# Shaping a nanobody against a Chromobacterium cupin domain

The binder covers a patch of strands and loops on a ChrR-like cupin domain-containing protein from Chromobacterium, where aromatic rings and prolines lie among polar and charged groups. All structures and binding effects here are model predictions, not experimental findings.

Target sequence: MDNTAPILTSSSDWHWSPTPYPGADFVWLRRNPDGGGSALLKLAKGAKLPLHQHPGTEQVFVTAGKLKVGEHVLNKGDHLFIDAHVPHTVEALQATVYLTLSETDGVELLEPGQTG

Starting nanobody (VHH): QVQLVESGGGVVQTGDSLMLSCTVSGHTDNIDAVGWFRQTPRKQREFVAAIKLMTGTTIYGNSVKGRFTVSRDNAKNMVYLRMNSLKPEDTAVYFCAVIAFLPSGTEKEEFYIYWGQGTQVTVSS

Numbering runs sequentially along each chain rather than following an antibody scheme. Replacements are always in the binder, and each round is compared with the parent, the best design so far.

## Round 1

Is a variant with L to N at position 102 and I to V at position 113 predicted to bind worse than the parent? In CDR3, L102 rests on target W28 and D105, and I113 on target P18 and P20.

Prediction: No, it binds better and becomes the parent. N102 lies against target F26 and W28, and V113 against target P18 and T19. Smaller side chains may seat the loop more comfortably, though neither replacement is tested alone.

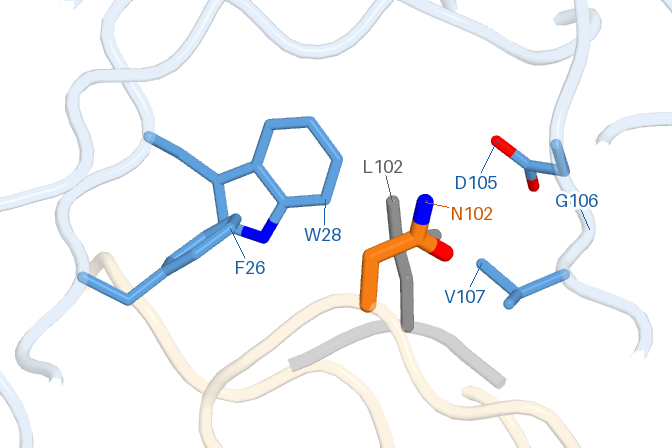
L to N at position 102 near target F26, W28 and D105, with the old side chain gray, the new one orange and target residues blue. Here and below, any dashes link polar atoms that lie close in one sampled model; the discussion ignores those that don't recur across predictions.

## Round 2

Do H to S at position 27, D to L at position 29 and D to A at position 32 leave predicted binding unchanged? In CDR1, H27 hydrogen-bonds to target H15, the D29 backbone bonds to target R31, and D32 grazes that arginine.

Prediction: No, binding falls sharply, and the parent stays. The model cannot place this variant reliably. Losing a histidine contact and two acidic groups may loosen CDR1.

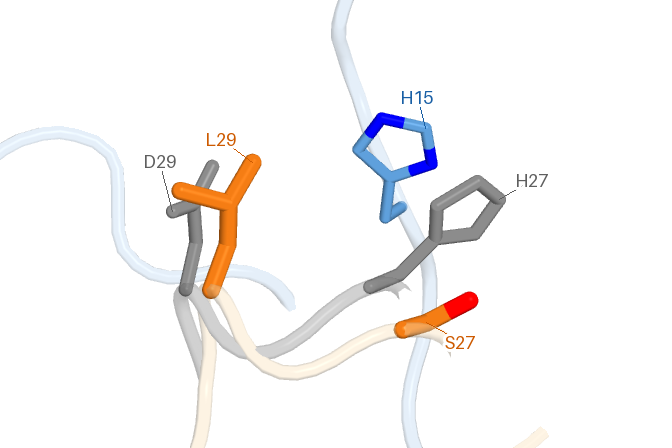
H to S at position 27 and D to L at position 29, with target H15.

## Round 3

Do F to R at position 101, P to I at position 103 and V to M at position 113 help, or are they a liability? F101 sits on target T19, P20 and F26, P103 brushes target V107, and V113 meets target P18 and T19.

Prediction: They are a serious liability and are dropped. No dependable pose emerges, although burying arginine's charge on a largely nonpolar patch is a plausible cost.

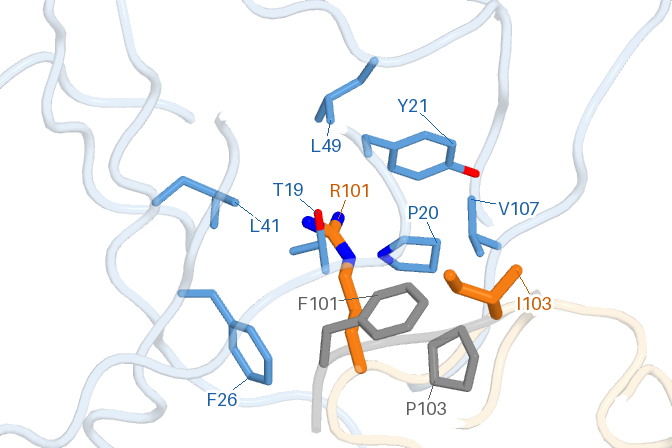
F to R at position 101 and P to I at position 103, near target P20, F26 and V107.

## Round 4

Should I expect F to P at position 101, S to T at position 104 and F to L at position 111 to change binding? F101 covers target T19, P20 and F26, S104 meets target V107 and L109, and F111 touches target P20.

Prediction: Yes, for the worse, so the parent stands. P101 no longer reaches target F26, T104 shifts to target G106, and L111 only skims the surface. Thinner nonpolar packing may explain the decline.

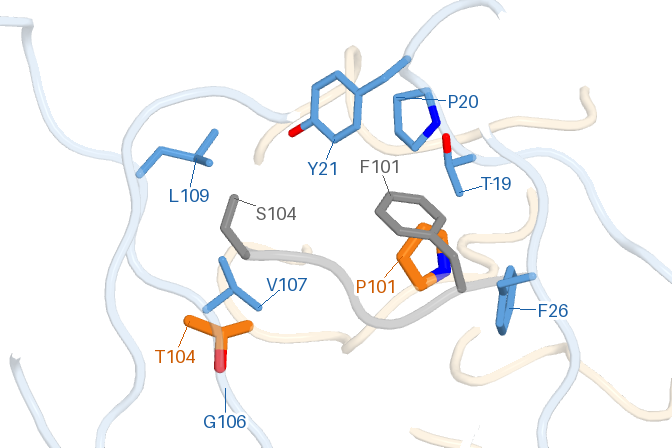
F to P at position 101 and S to T at position 104, near target F26, G106 and V107.

## Round 5

Can I order K to I at position 52 and F to Y at position 101 without expecting to lose binding? K52, in CDR2, grazes target D105, while F101 lies on target T19, P20 and F26.

Prediction: No, binding likely drops steeply, and neither is kept. I52 makes no lasting contact, and Y101 trades target P20 for L41. Removing a positive charge near an aspartate could hurt, as could burying a hydroxyl.

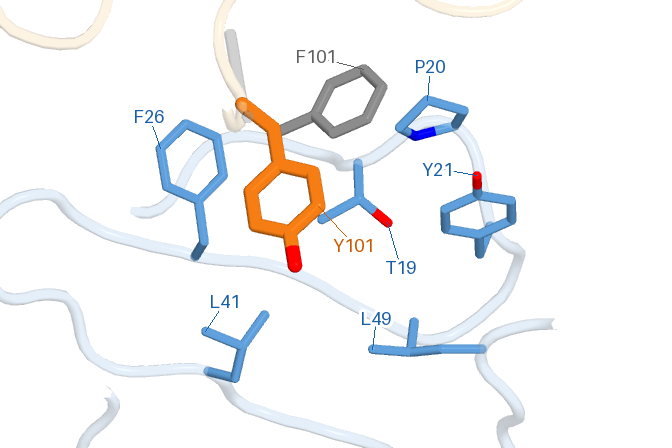
F to Y at position 101, near target T19, F26 and L41.

## Round 6

Is a variant with N to F at position 30 and N to S at position 102 expected to keep, gain or lose binding? N30 hydrogen-bonds to target S17 and the backbone of target H15, F26 and W28. N102 rests on target F26 and W28.

Prediction: It likely loses a great deal, and the parent remains. F30 touches target S17 and F26 but cannot reproduce the amide's hydrogen bonds, a probable cost. S102 leaves both aromatic rings and just brushes target V107.

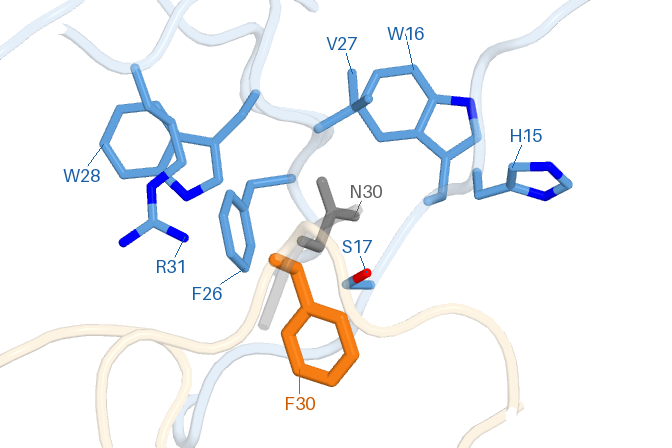
N to F at position 30, near target H15, S17, F26 and W28.

## Round 7

Is a variant with I to T at position 31 and E to R at position 110 predicted to bind worse than the parent? The I31 backbone bonds to target R31, and E110 skims target P20.

Prediction: Yes, much worse, so it is set aside. Both new residues keep those contacts, and the small shifts elsewhere offer no clear explanation.

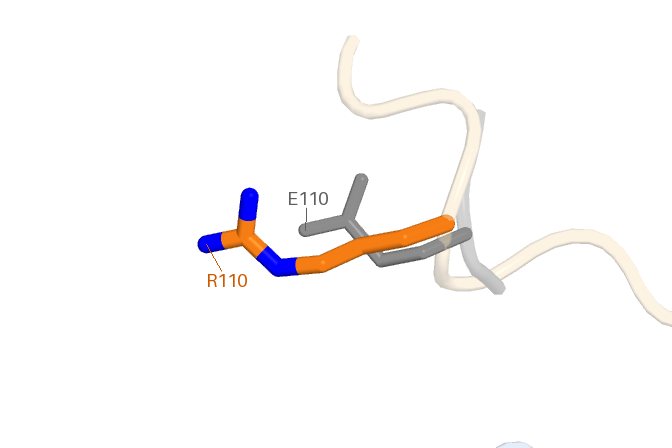
E to R at position 110, with no target residue close enough to draw.

## Round 8

Do N to D at position 30 and V to I at position 113 leave predicted binding unchanged? N30 bonds to target S17 and nearby backbone, and V113 lies on target P18 and T19.

Prediction: No, binding goes far down, and the parent holds. The pose is too uncertain to read. Aspartate resembles asparagine in shape but cannot donate side-chain hydrogen bonds to backbone carbonyls, which may be the problem.

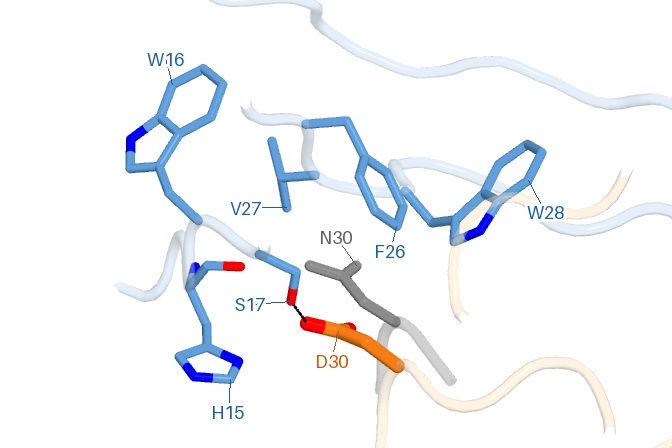
N to D at position 30, near target H15, S17, F26 and W28.

## Round 9

Do A to Q at position 100 and F to L at position 111 help, or are they a liability? A100 lightly touches target S17, P18 and F26, and F111 rests on target P20.

Prediction: They are a major liability and are discarded. Q100 bonds to target S17 and meets target F26, while L111 stays on target P20. Binder H27 loses its bond to target H15, so the longer glutamine may disturb CDR1.

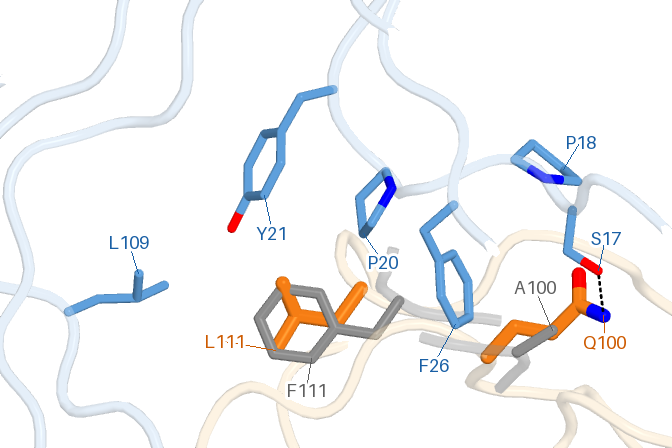
A to Q at position 100 and F to L at position 111, near target S17, P20 and F26.

## Round 10

Should I expect H to N at position 27 and M to G at position 54 to change binding? H27 packs against and bonds to target H15, while M54, in CDR2, leans on target R31 and P33.

Prediction: Yes, greatly for the worse, leaving the parent in place. N27 touches target H15 without the bond, and G54 has no side chain to reach the target. Either loss could contribute.

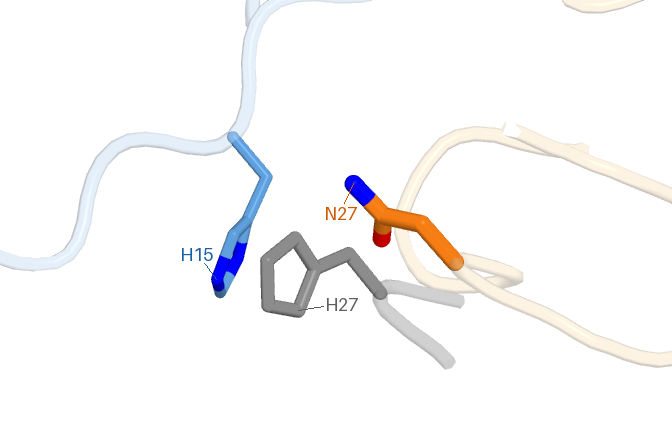
H to N at position 27, beside target H15.

## Round 11

Can I order F to Y at position 101 and S to L at position 104 without expecting to lose binding? F101 contacts target T19, P20 and F26, and S104 contacts target V107 and L109.

Prediction: No, binding likely falls a long way, and both are dropped. Y101 loses target P20, and L104 loses target L109. Both tyrosine variants fare badly, hinting that the hydroxyl fits poorly, though each carries another replacement.

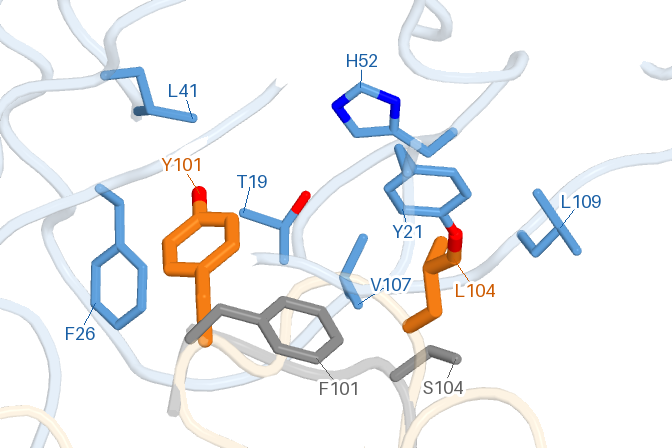
F to Y at position 101 and S to L at position 104, near target T19, F26 and V107.

## Round 12

Is a variant with M to R at position 54, F to W at position 101 and P to F at position 103 expected to keep, gain or lose binding? M54 meets target R31 and P33, F101 covers target T19, P20 and F26, and P103 grazes target V107.

Prediction: It likely gains and becomes the parent. W101 moves onto target F26, W28, A39 and V107, while F103 covers target P20, Y21 and V107. R54 forms a salt bridge with target D105 and bonds to the target N32 backbone, despite lying near the positive target R31. Broader aromatic packing may help, but the three effects cannot be separated.

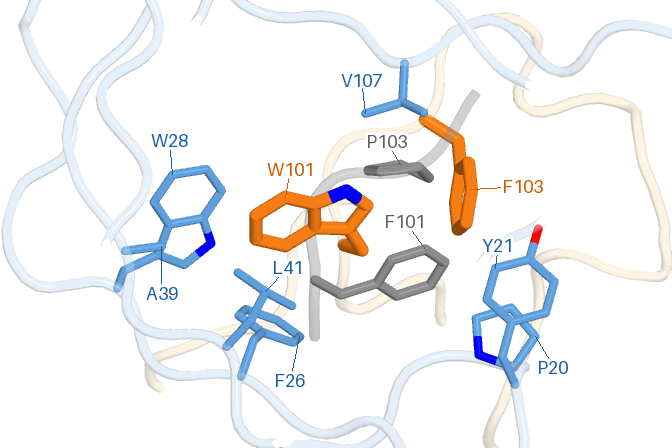
F to W at position 101 and P to F at position 103, near target Y21, F26, W28 and V107.

## Round 13

Is a variant with D to R at position 29 and D to V at position 32 predicted to bind worse than the parent? D29 brushes target H15, and D32 forms a salt bridge with target R31.

Prediction: Yes, it is worse and is not kept. Both new residues merely skim target W28 and R31. Losing the salt bridge while adding positive charge beside an arginine is a likely cause.

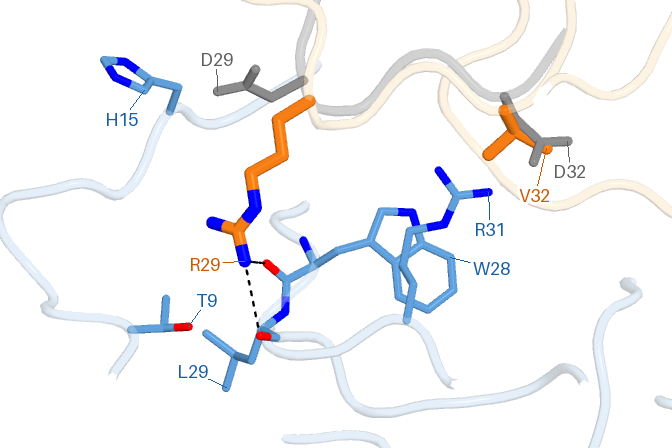
D to R at position 29 and D to V at position 32, near target H15, W28 and R31.

## Round 14

Do D to I at position 29 and F to G at position 103 leave predicted binding unchanged? D29 grazes target H15, and F103 covers target P20, Y21 and V107.

Prediction: No, binding drops heavily, so the parent stays. G103 gives up the ring's contacts. I29 settles on target S17 and P18, while binder N30 loses its bond to the target H15 backbone and reaches S17 through backbone instead. Both loops may be compromised.

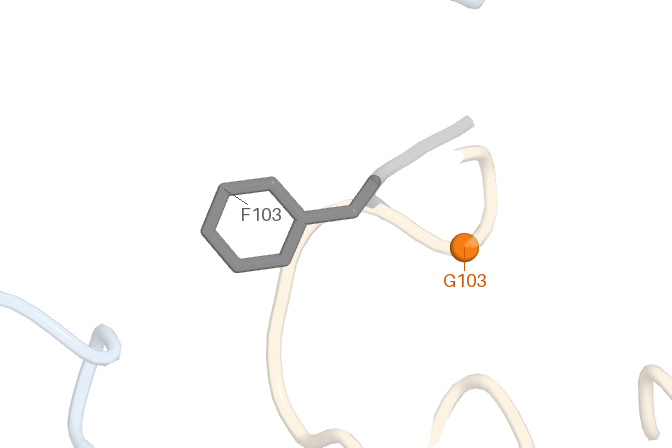
F to G at position 103, with the old binder laid onto the new pose and no target residue close enough to draw.

## Round 15

Do G to Q at position 105 and F to L at position 111 help, or are they a liability? G105 makes no persistent contact, and F111 rests on target L109.

Prediction: They improve binding and give the new parent. Q105 lies along target E108 and L109 and bonds to the L109 backbone. L111 keeps its predecessor's contact, and binder W101 now reaches target L41. Glutamine's added grip is a plausible reason, though it is not isolated.

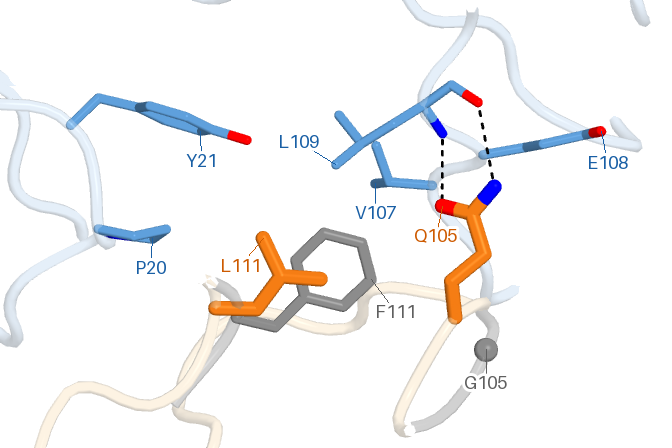
F to L at position 111 and G to Q at position 105, near target E108 and L109.

## Round 16

Should I expect F to I at position 103, S to D at position 104 and L to F at position 111 to change binding? F103 spans target P20, Y21, V107 and L109, S104 bonds to the target V107 backbone, and L111 touches target L109.

Prediction: Yes, much for the worse, and the parent stands. I103 retains only target P20. D104 meets target G106 and still bonds to target V107, but the backbone pairing of positions 102 and 104 with that residue is gone. F111 adds target P20, apparently too little to offset the looser loop.

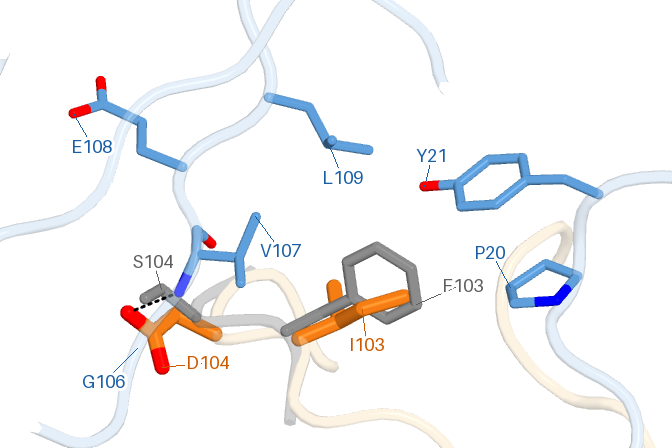
F to I at position 103 and S to D at position 104, near target P20, Y21 and V107.

## The final design

The round 15 variant is the overall best, carrying the replacements from rounds 1, 12 and 15. It has a confidently modelled interface and is predicted to bind far better than the start.

Final sequence: QVQLVESGGGVVQTGDSLMLSCTVSGHTDNIDAVGWFRQTPRKQREFVAAIKLRTGTTIYGNSVKGRFTVSRDNAKNMVYLRMNSLKPEDTAVYFCAVIAWNFSQTEKEELYVYWGQGTQVTVSS

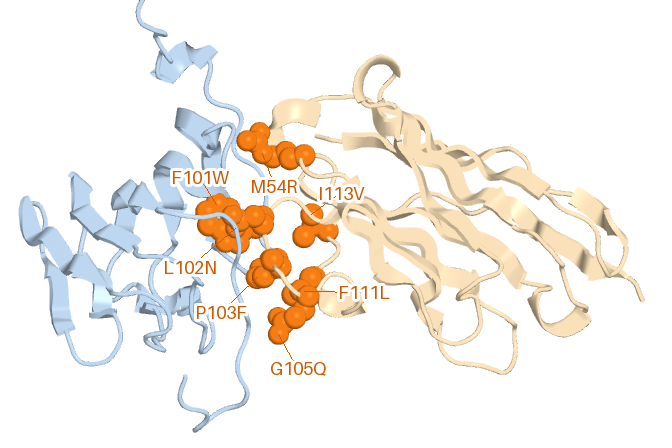
The final complex, with the target pale blue, the binder pale orange and side chains that differ from the start as orange spheres.

## What does this target want from a binder?

The predictions favor large aromatic side chains in CDR3: tryptophan at position 101 over target F26, W28, A39, L41 and V107, and phenylalanine at position 103 over target P20, Y21, V107 and L109. Beside them, the small polar N102 and S104 pair with the target V107 backbone, and Q105 bonds to that of target L109. Binder A100, L111, V113 and Y114 complete the packing.

In CDR1, they favor H27 against target H15, an amide at position 30 to bond with target S17 and nearby backbone, and an acid at position 32 facing target R31. In CDR2, a long side chain at position 54 reaches target R31, though its salt bridge to target D105 does not persist in the final model.

The predictions argue against replacing N30 or D32, putting arginine, proline or tyrosine at position 101, shrinking F103, or enlarging A100 or S104. Every round combines replacements, so these preferences remain inferences.